# Reading a nanobody interface on MsrB

An aspartate on a loop of the target sits among three side chains of the starting nanobody, an arginine and two serines. The target is bacterial peptide methionine sulfoxide reductase MsrB, which repairs oxidised methionine.

Target sequence: MDKLQKTLEEWKQMLDPEQYNVCRLKGTERPFSGKYDKVKTDGIYHCICCDEPLFDSTTKFDSGCGWPSFYAPLENSAVIEVRDMSHGMIRTEVVCAKCDAHLGHVFPDGPPPTGLRYCINSVCLDLVPRS

Starting nanobody: EVQLVESGGGLVQPGGSLRLSCAASGFSLSIALWIGWVRRAPGKGEELVARIRPESGSTSYADSVKGRFTISADISKNTAYLQMNSLRVEDTAVYYCARLRNGYYLGSGGPYYWGQGTLVTVSS

This is the structural model for those sequences.
Amino acid sequence: MDKLQKTLEEWKQMLDPEQYNVCRLKGTERPFSGKYDKVKTDGIYHCICCDEPLFDSTTKFDSGCGWPSFYAPLENSAVIEVRDMSHGMIRTEVVCAKCDAHLGHVFPDGPPPTGLRYCINSVCLDLVPRS
Amino acid sequence: EVQLVESGGGLVQPGGSLRLSCAASGFSLSIALWIGWVRRAPGKGEELVARIRPESGSTSYADSVKGRFTISADISKNTAYLQMNSLRVEDTAVYYCARLRNGYYLGSGGPYYWGQGTLVTVSS
């Protein structure tokens, strides 16, 4: 997969401040504040930064964690999982494979069939409705 | 500093075609997340009829215009276009080119910038 490369200044000019802070600087949106936490619209969630398709709404579930949660990416190659040791914790960071946008984290406490919970910041996503 | 200038509006009969242009200045289309066309008809609210990500070429359309309107962008000319075919009286509106934030209808507060608008009148 070809990487999309832009400078931080280019991303800052392109993105809203919250999008920039979360997606490029690895900030975190507040729990339950993101627009997709409770959304059930059928469609594909794309990376807000580079438009790469990332998650199908059919894998979305209500985890109660305050962020949209998915049990699988659209394709395994759509995301990269990276060890994250920030804040005194070991978590697995999920980044967009095309542009390295910070998306959120994945946990092994999800539902069947994968047992995984991809906990993703809404501000990093753009929902493209199927209808 | 930042400007979006629409052109190409006018009077056309039902079934006709028009092509709207949106010349951007003060920024490159390559750093715009979304460019879109928003219309306002008398007595109606705003409707986002089409949007494009200029860099990827991805588009989306309102159901009211699918199959009839085509949005495009030419980064080298810093210009976006709306080809409007099979026009109907209901398409009569002022059409605004806009630099959109966060997908416009996905919880955003509206466009970053928009132009002065161009009037399209569809009448026999």
């Amino acid at each position: 997969m070809d990487k999309l490369q832009k400078t931080l200044e280019e991303w800052k000019q392109m993105l809203d401040p919250e999008q920039y802070n979360v997606c490029r600087l690895k900030g975190t949106e507040r729990p339950f504040s993101g627009k997709y936490d409770k959304v059930k619209t059928d469609g594909i969630y794309h990376c807000i930064c580079c438009d790469e398709p990332l998650f199908d709404s059919t894998t979305k579930f209500d985890s109660g964690c305050g962020w949209p949660s998915f049990y699988a990416p659209l394709e395994n190659s759509a995301v990269i999982e990276v060890r994250d040791m920030s804040h005194g914790m070991i978590r697995t960071e999920v980044v967009c494979a095309k542009c390295d946008a910070h998306l959120g984290h994945v946990f092994p406490d999800g539902p069947p069939p994968t047992g995984l919970r991809y906990c993703i910041n809404s501000v990093c996503l753009d929902l493209v409705p199927r209808s | 500093e930042v400007q979006l200038v629409e052109s190409g509006g006018g009077l056309v009969q039902p079934g006709g075609s028009l092509r709207l242009s949106c010349a951007a200045s003060g920024f490159s289309l390559s750093i715009a997340l979304w460019i879109g066309w928003v219309r306002r008809a008398p007595g109606k609210g705003e409707e986002l009829v089409a949007r494009i990500r200029p860099e990827s070429g991805s588009t989306s359309y309102a159901d009211s215009v699918k199959g009839r309107f085509t949005i495009s962008a030419d980064i080298s000319k810093n210009t976006a276009y709306l080809q409007m075919n099979s026009l109907r009286v209901e398409d009569t509106a002022v059409y605004y080119c806009a630099r959109l934030r966060n997908g416009y209808y996905l919880g955003s507060g509206g466009p970053y910038y928009w132009g002065q608008g161009t009037l399209v009148t569809v009448s026999s």

All structures and binding outcomes here are computed rather than measured. Each round compares a variant with the template, the best design up to that point. Target residues are marked as such, and all others belong to the nanobody. Numbering is sequential along each chain and follows no antibody scheme.

## Across the binding loops

Round 1. R53 in CDR2 forms salt bridges with target D51 and D126 and hydrogen-bonds to the backbone of target I48. N102 in CDR3 hydrogen-bonds to target Q19 and, through its own backbone, to target K35. Does the R53K+N102P variant lose affinity?

Prediction: Yes, affinity is expected to fall. No reliable binding pose emerges. Lysine offers fewer hydrogen bonds than arginine and proline restricts the backbone, so either could be responsible.

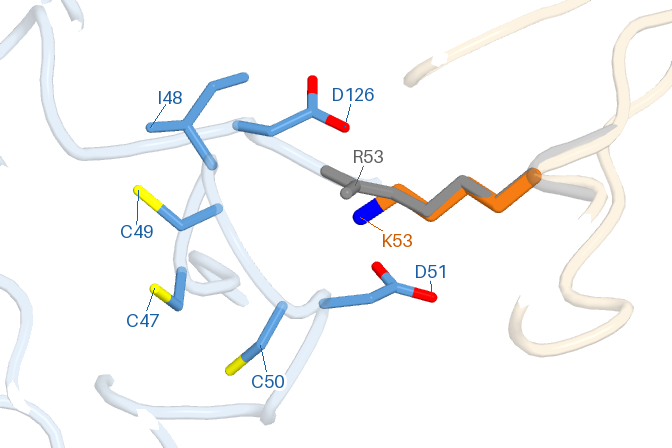
R53K overlaid on the template's pose near target I48, D51 and D126, with the old side chain gray, the new one orange and target residues blue. Here and below, any dashes link polar atoms that lie close in one sampled model; the text counts only contacts that most of the models share.

Round 2. L33 in CDR1 rests against target M14 and I48, while R53 bridges the two target aspartates. How would you characterise the outcome of L33P+R53K?

Prediction: Greatly impaired binding. The nanobody cannot be placed with confidence. Proline may remove hydrophobic packing while lysine weakens the polar network, but their effects are not separated.

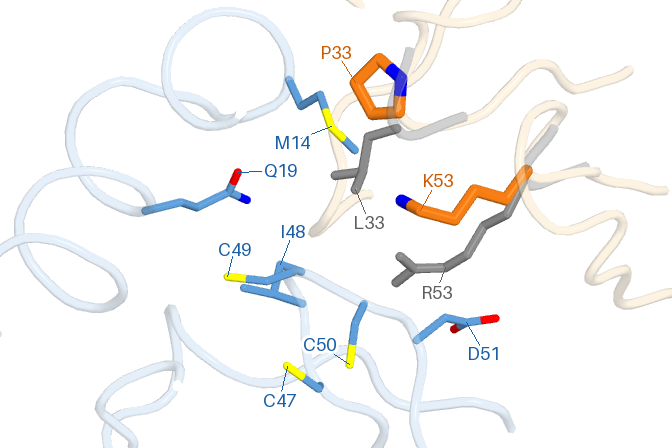
L33P+R53K with target M14, I48 and D51.

Round 3. Neither Y105 nor L106 in CDR3 keeps steady contact with the target. Is Y105L+L106D the better binder?

Prediction: Yes, it is predicted better and becomes the template. The new residues also lack lasting contacts, so the interface does not explain the gain.

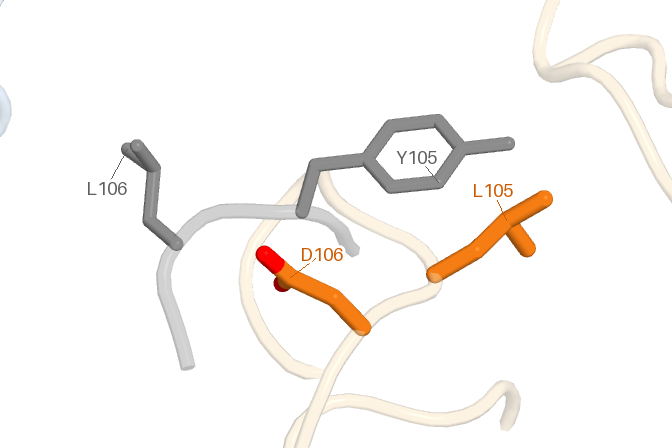
Y105L+L106D, with the old binder overlaid on the new pose and no target residue close enough to draw.

## CDR2 and the loop around target D51

Round 4. In this template, R53 lies against target D51, pairs with its charge and bonds to the backbone of target I48. Does R53F tend to improve or spoil binding?

Prediction: It tends to spoil modelled binding severely, leaving no dependable pose. This substitution isolates position 53. Phenylalanine's ring has neither charge nor hydrogen-bond donors, which probably leaves the target's carboxylate and backbone oxygen without their partner.

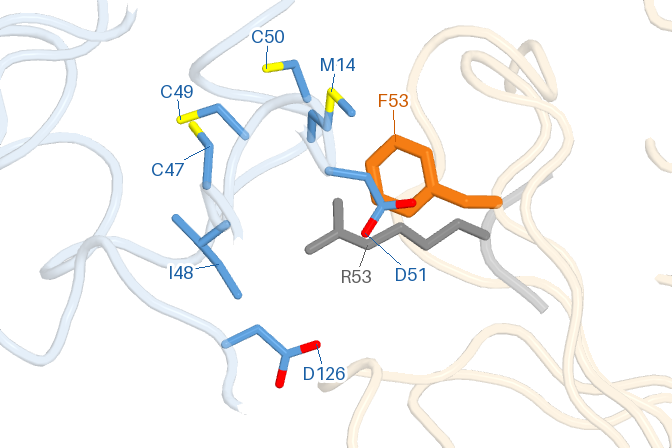
R53F with target I48, D51 and D126.

Round 5. I31 in CDR1 leans on target Q13, and R53 holds target I48 and D51. Does I31T+R53W lose affinity?

Prediction: Yes, much of the predicted affinity is lost, and the pose is uncertain. Tryptophan is bulky and cannot form a salt bridge. Round 4 suggests that losing arginine could suffice, although threonine may contribute.

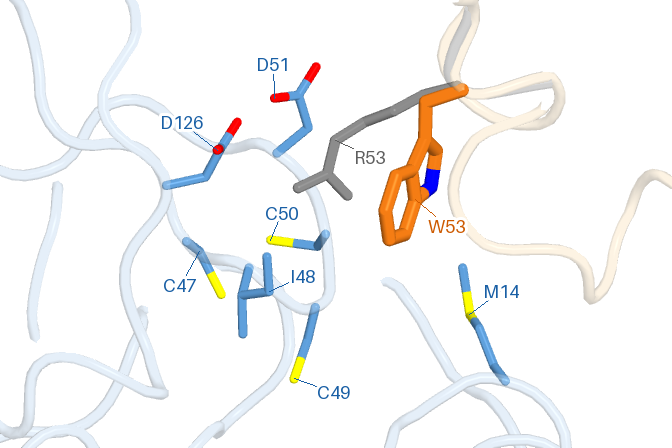
R53W overlaid on the template's pose near target I48, D51 and D126.

Round 6. S56 sits against target D51 and hydrogen-bonds to it, while Y112 in CDR3 bonds to target D16. What is the binding outcome of S56T+Y112P?

Prediction: Impaired binding. T56 only grazes target C50 and D51, and P112 makes no lasting contact. R101 gains a backbone hydrogen bond to target Q19, but I31 leaves target Q13. Losing two hydrogen bonds to aspartates plausibly outweighs the new one.

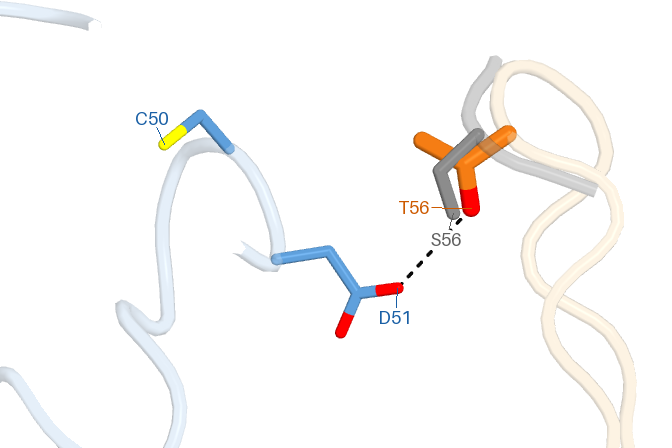
S56T beside target C50 and D51.

Round 7. R53 and S56 both engage target D51, by salt bridge and hydrogen bond respectively. Is R53F+S56D the better binder?

Prediction: No, it is predicted far worse, with no convincing pose. R53F is already damaging alone, and an aspartate facing target D51 may add repulsion.

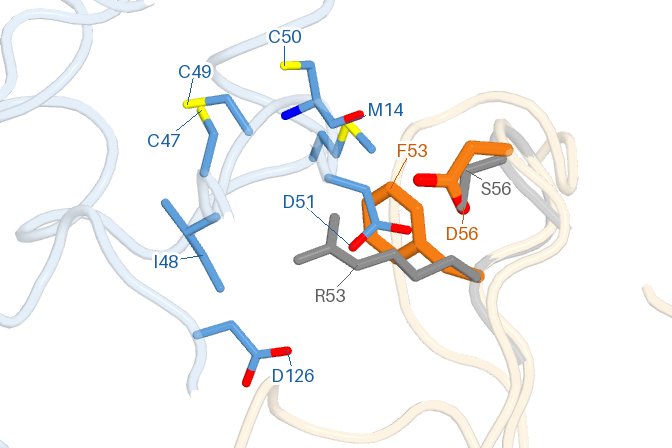
R53F+S56D overlaid on the template's pose near target I48, C50 and D51.

## CDR3 and the stretch around target D16

Round 8. R99 hydrogen-bonds to the backbone of target Q13, while N102 now only brushes target D16 and Q19. Does R99S+N102Y tend to help or harm binding?

Prediction: It tends to harm computed binding greatly, and the placement is unreliable. Serine is probably too short to replace arginine's bond, and tyrosine may crowd the site. Neither is tested alone.

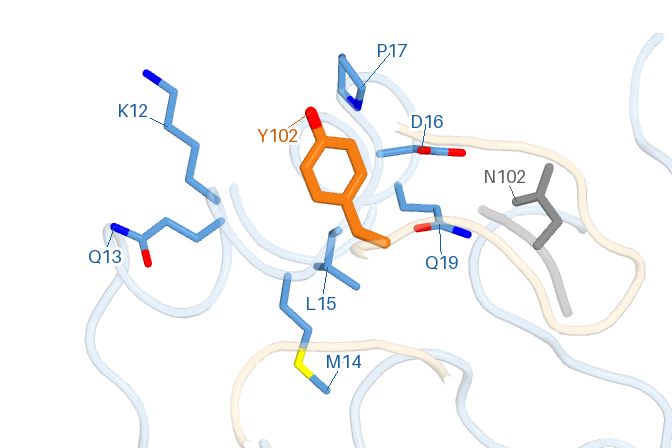
N102Y overlaid on the template's pose near target Q13, D16 and Q19.

Round 9. N102 makes the same light contact with target D16 and Q19. Does N102P alone lose affinity?

Prediction: Yes, predicted affinity is lost. P102 settles against target D16, but it has no polar side chain or backbone NH, which likely suits this polar patch poorly.

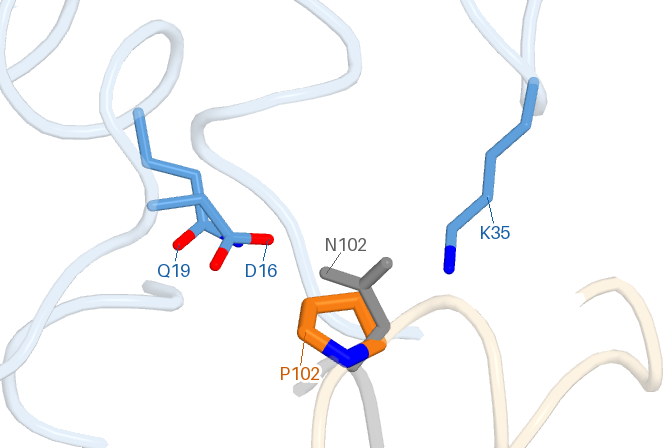
N102P with target D16, Q19 and K35.

## CDR1 and the charged contacts

Round 10. I31 rests on target Q13, in a helix. How would you characterise the outcome of I31L?

Prediction: Improved binding, and L31 joins the template. It lies against target E10, about one helical turn away. Leucine matches isoleucine in size, so its different branching probably gives the better fit.

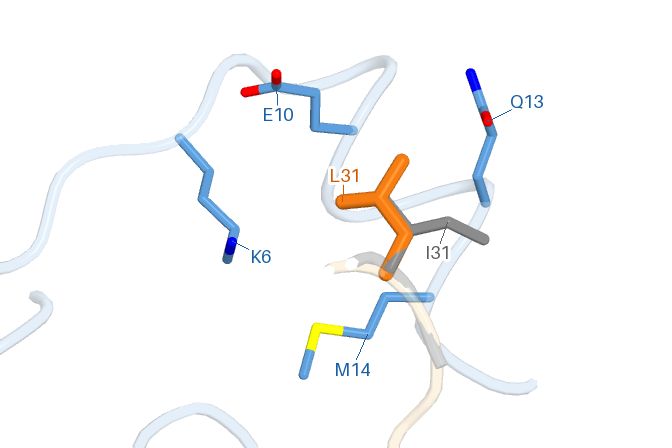
I31L with target K6, E10, Q13 and M14.

Round 11. R53 bonds to the backbone of target I48 and again pairs with both target D51 and D126. Y112 hydrogen-bonds to target D16. Is R53E+Y112R the better binder?

Prediction: No, it is predicted far worse and has no trustworthy pose. Glutamate likely repels the two aspartates that arginine attracts. The share due to Y112R is unknown.

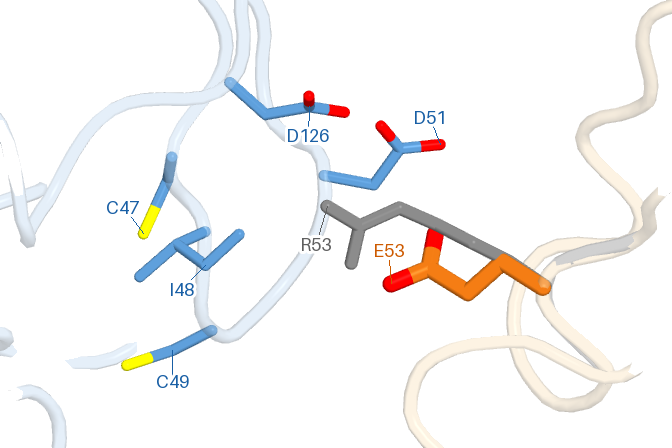
R53E overlaid on the template's pose near target I48, D51 and D126.

Round 12. W34 in CDR1 scarcely reaches target D126, and N102 skims target Q19, K35 and I48. Does W34R+N102E tend to improve or spoil binding?

Prediction: It tends to improve modelled binding, and both substitutions enter the template. R34 forms a salt bridge with target D126, and E102 forms one with target K35. E102 also lies against target D16 and bonds to it through its own backbone, despite their like charges. The new pairings plausibly outweigh that repulsion, though neither substitution can take sole credit.

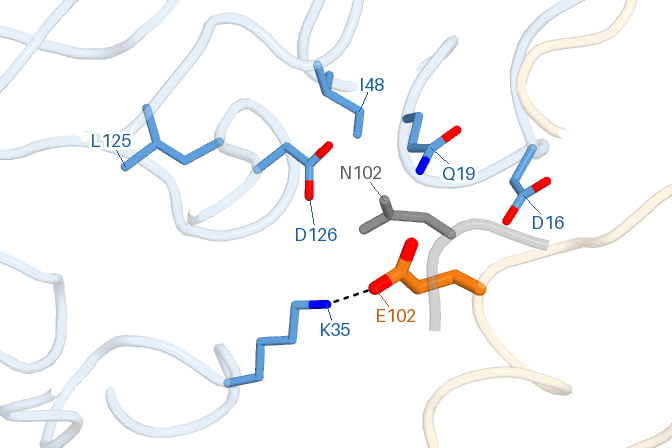
N102E with target D16, Q19, K35 and D126.

Round 13. E102 pairs with target K35 and rests on target D16. Does E102D lose affinity?

Prediction: Yes, affinity is expected to drop. D102 keeps the salt bridge and backbone bond and adds a hydrogen bond to target Q19. It remains near the charge of target D16 but no longer packs against it, suggesting that glutamate's extra methylene matters.

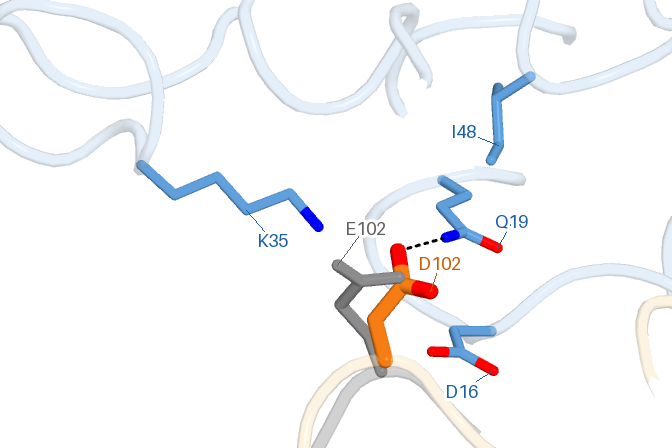
E102D with target D16, Q19 and K35.

Round 14. A32 lightly touches target M14, and R34 pairs with target D126. What is the binding outcome of A32L+R34W?

Prediction: Greatly impaired binding. L32 still only grazes target M14, while W34 lies against target I48 and D126 with no salt bridge. R101 gains a salt bridge with target D16, and E102 is no longer close to that charge. However, Y112 loses its bond to target D16, and R53 loses one to the backbone of target C49. Removing R34's charge is a likely cause, but A32L may contribute.

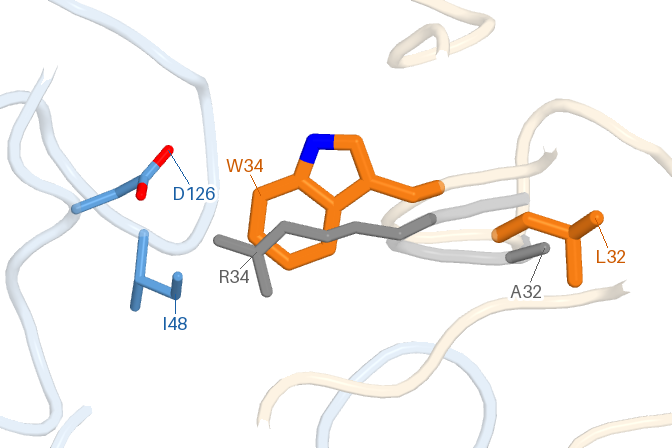
A32L+R34W with target I48 and D126.

## The helix at target E10 and Q13

Round 15. L31 sits against target E10. Is L31Y the better binder?

Prediction: No, it is predicted worse. Yet Y31 hydrogen-bonds to target E10 and packs against target E10 and Q13, so the contacts do not explain the loss.

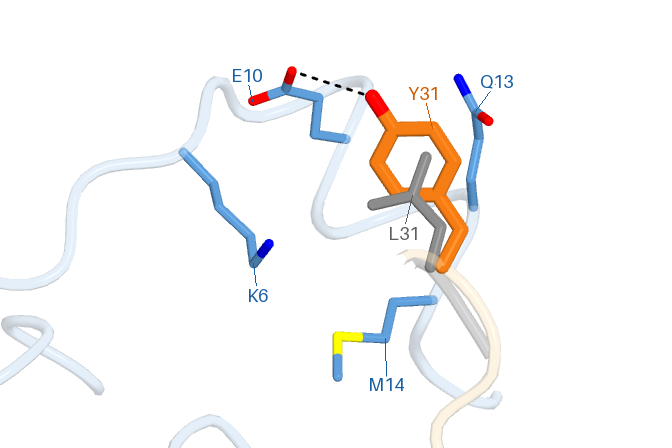
L31Y with target E10, Q13 and M14.

Round 16. L31 touches target E10, and R99 bonds to the backbone of target Q13. Does L31H+R99S tend to help or harm binding?

Prediction: It tends to harm computed binding severely, leaving the pose unresolved. Both substitutions alter contacts with this helical stretch, and either could loosen the hold on it.

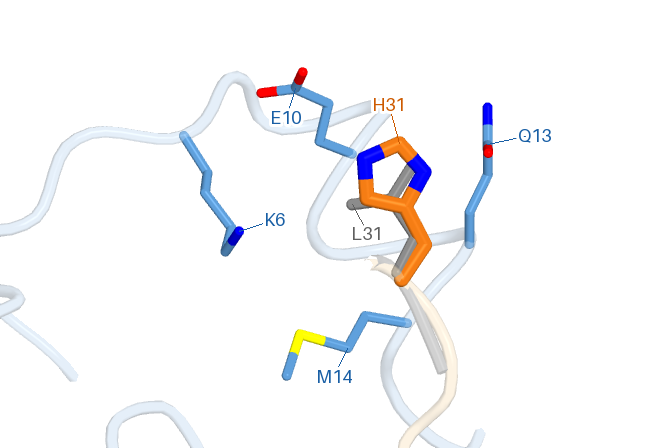
L31H overlaid on the template's pose near target E10 and Q13.

## The whole interface

The best design carries I31L+W34R+N102E+Y105L+L106D and is predicted to bind far better than the start.

Final nanobody: EVQLVESGGGLVQPGGSLRLSCAASGFSLSLALRIGWVRRAPGKGEELVARIRPESGSTSYADSVKGRFTISADISKNTAYLQMNSLRVEDTAVYYCARLREGYLDGSGGPYYWGQGTLVTVSS

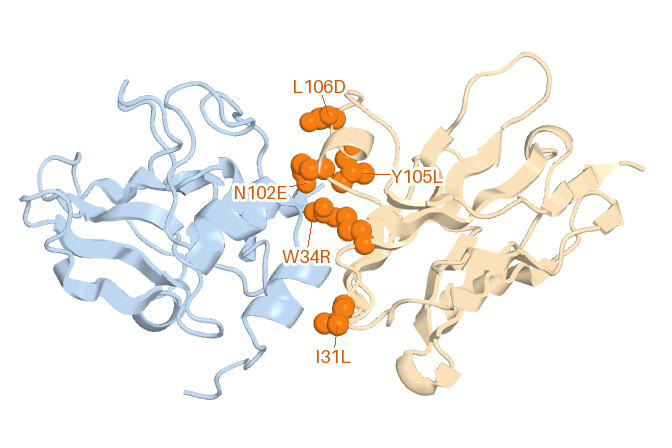
The final complex, with the target pale blue, the binder pale orange and side chains that differ from the start as orange spheres.

The predictions favor arginines facing the target's acidic pair. R53 reaches target D51 and D126 and the backbone of target I48 and C49, while R34 adds a second bridge to target D126. The small hydroxyl side chains of S56 and S58 complete the network around target D51, and E55 pairs with target K6.

In CDR3, they favor glutamate at 102, long enough to rest on target D16 while pairing with target K35. R99 and Y112 supply hydrogen bonds to target Q13 and D16, though neither is varied alone. L105 and D106 are favored together without steady contacts. In CDR1, leucine suits position 31 against target E10, and L33 covers target M14 and I48.

The predictions argue against proline or aspartate at 102 and tyrosine at 31. Paired substitutions also caution against proline at 33 or 112 and serine at 99. Most consistently, they argue against replacing R53: every variant that does so fares worse, even those that keep its positive charge.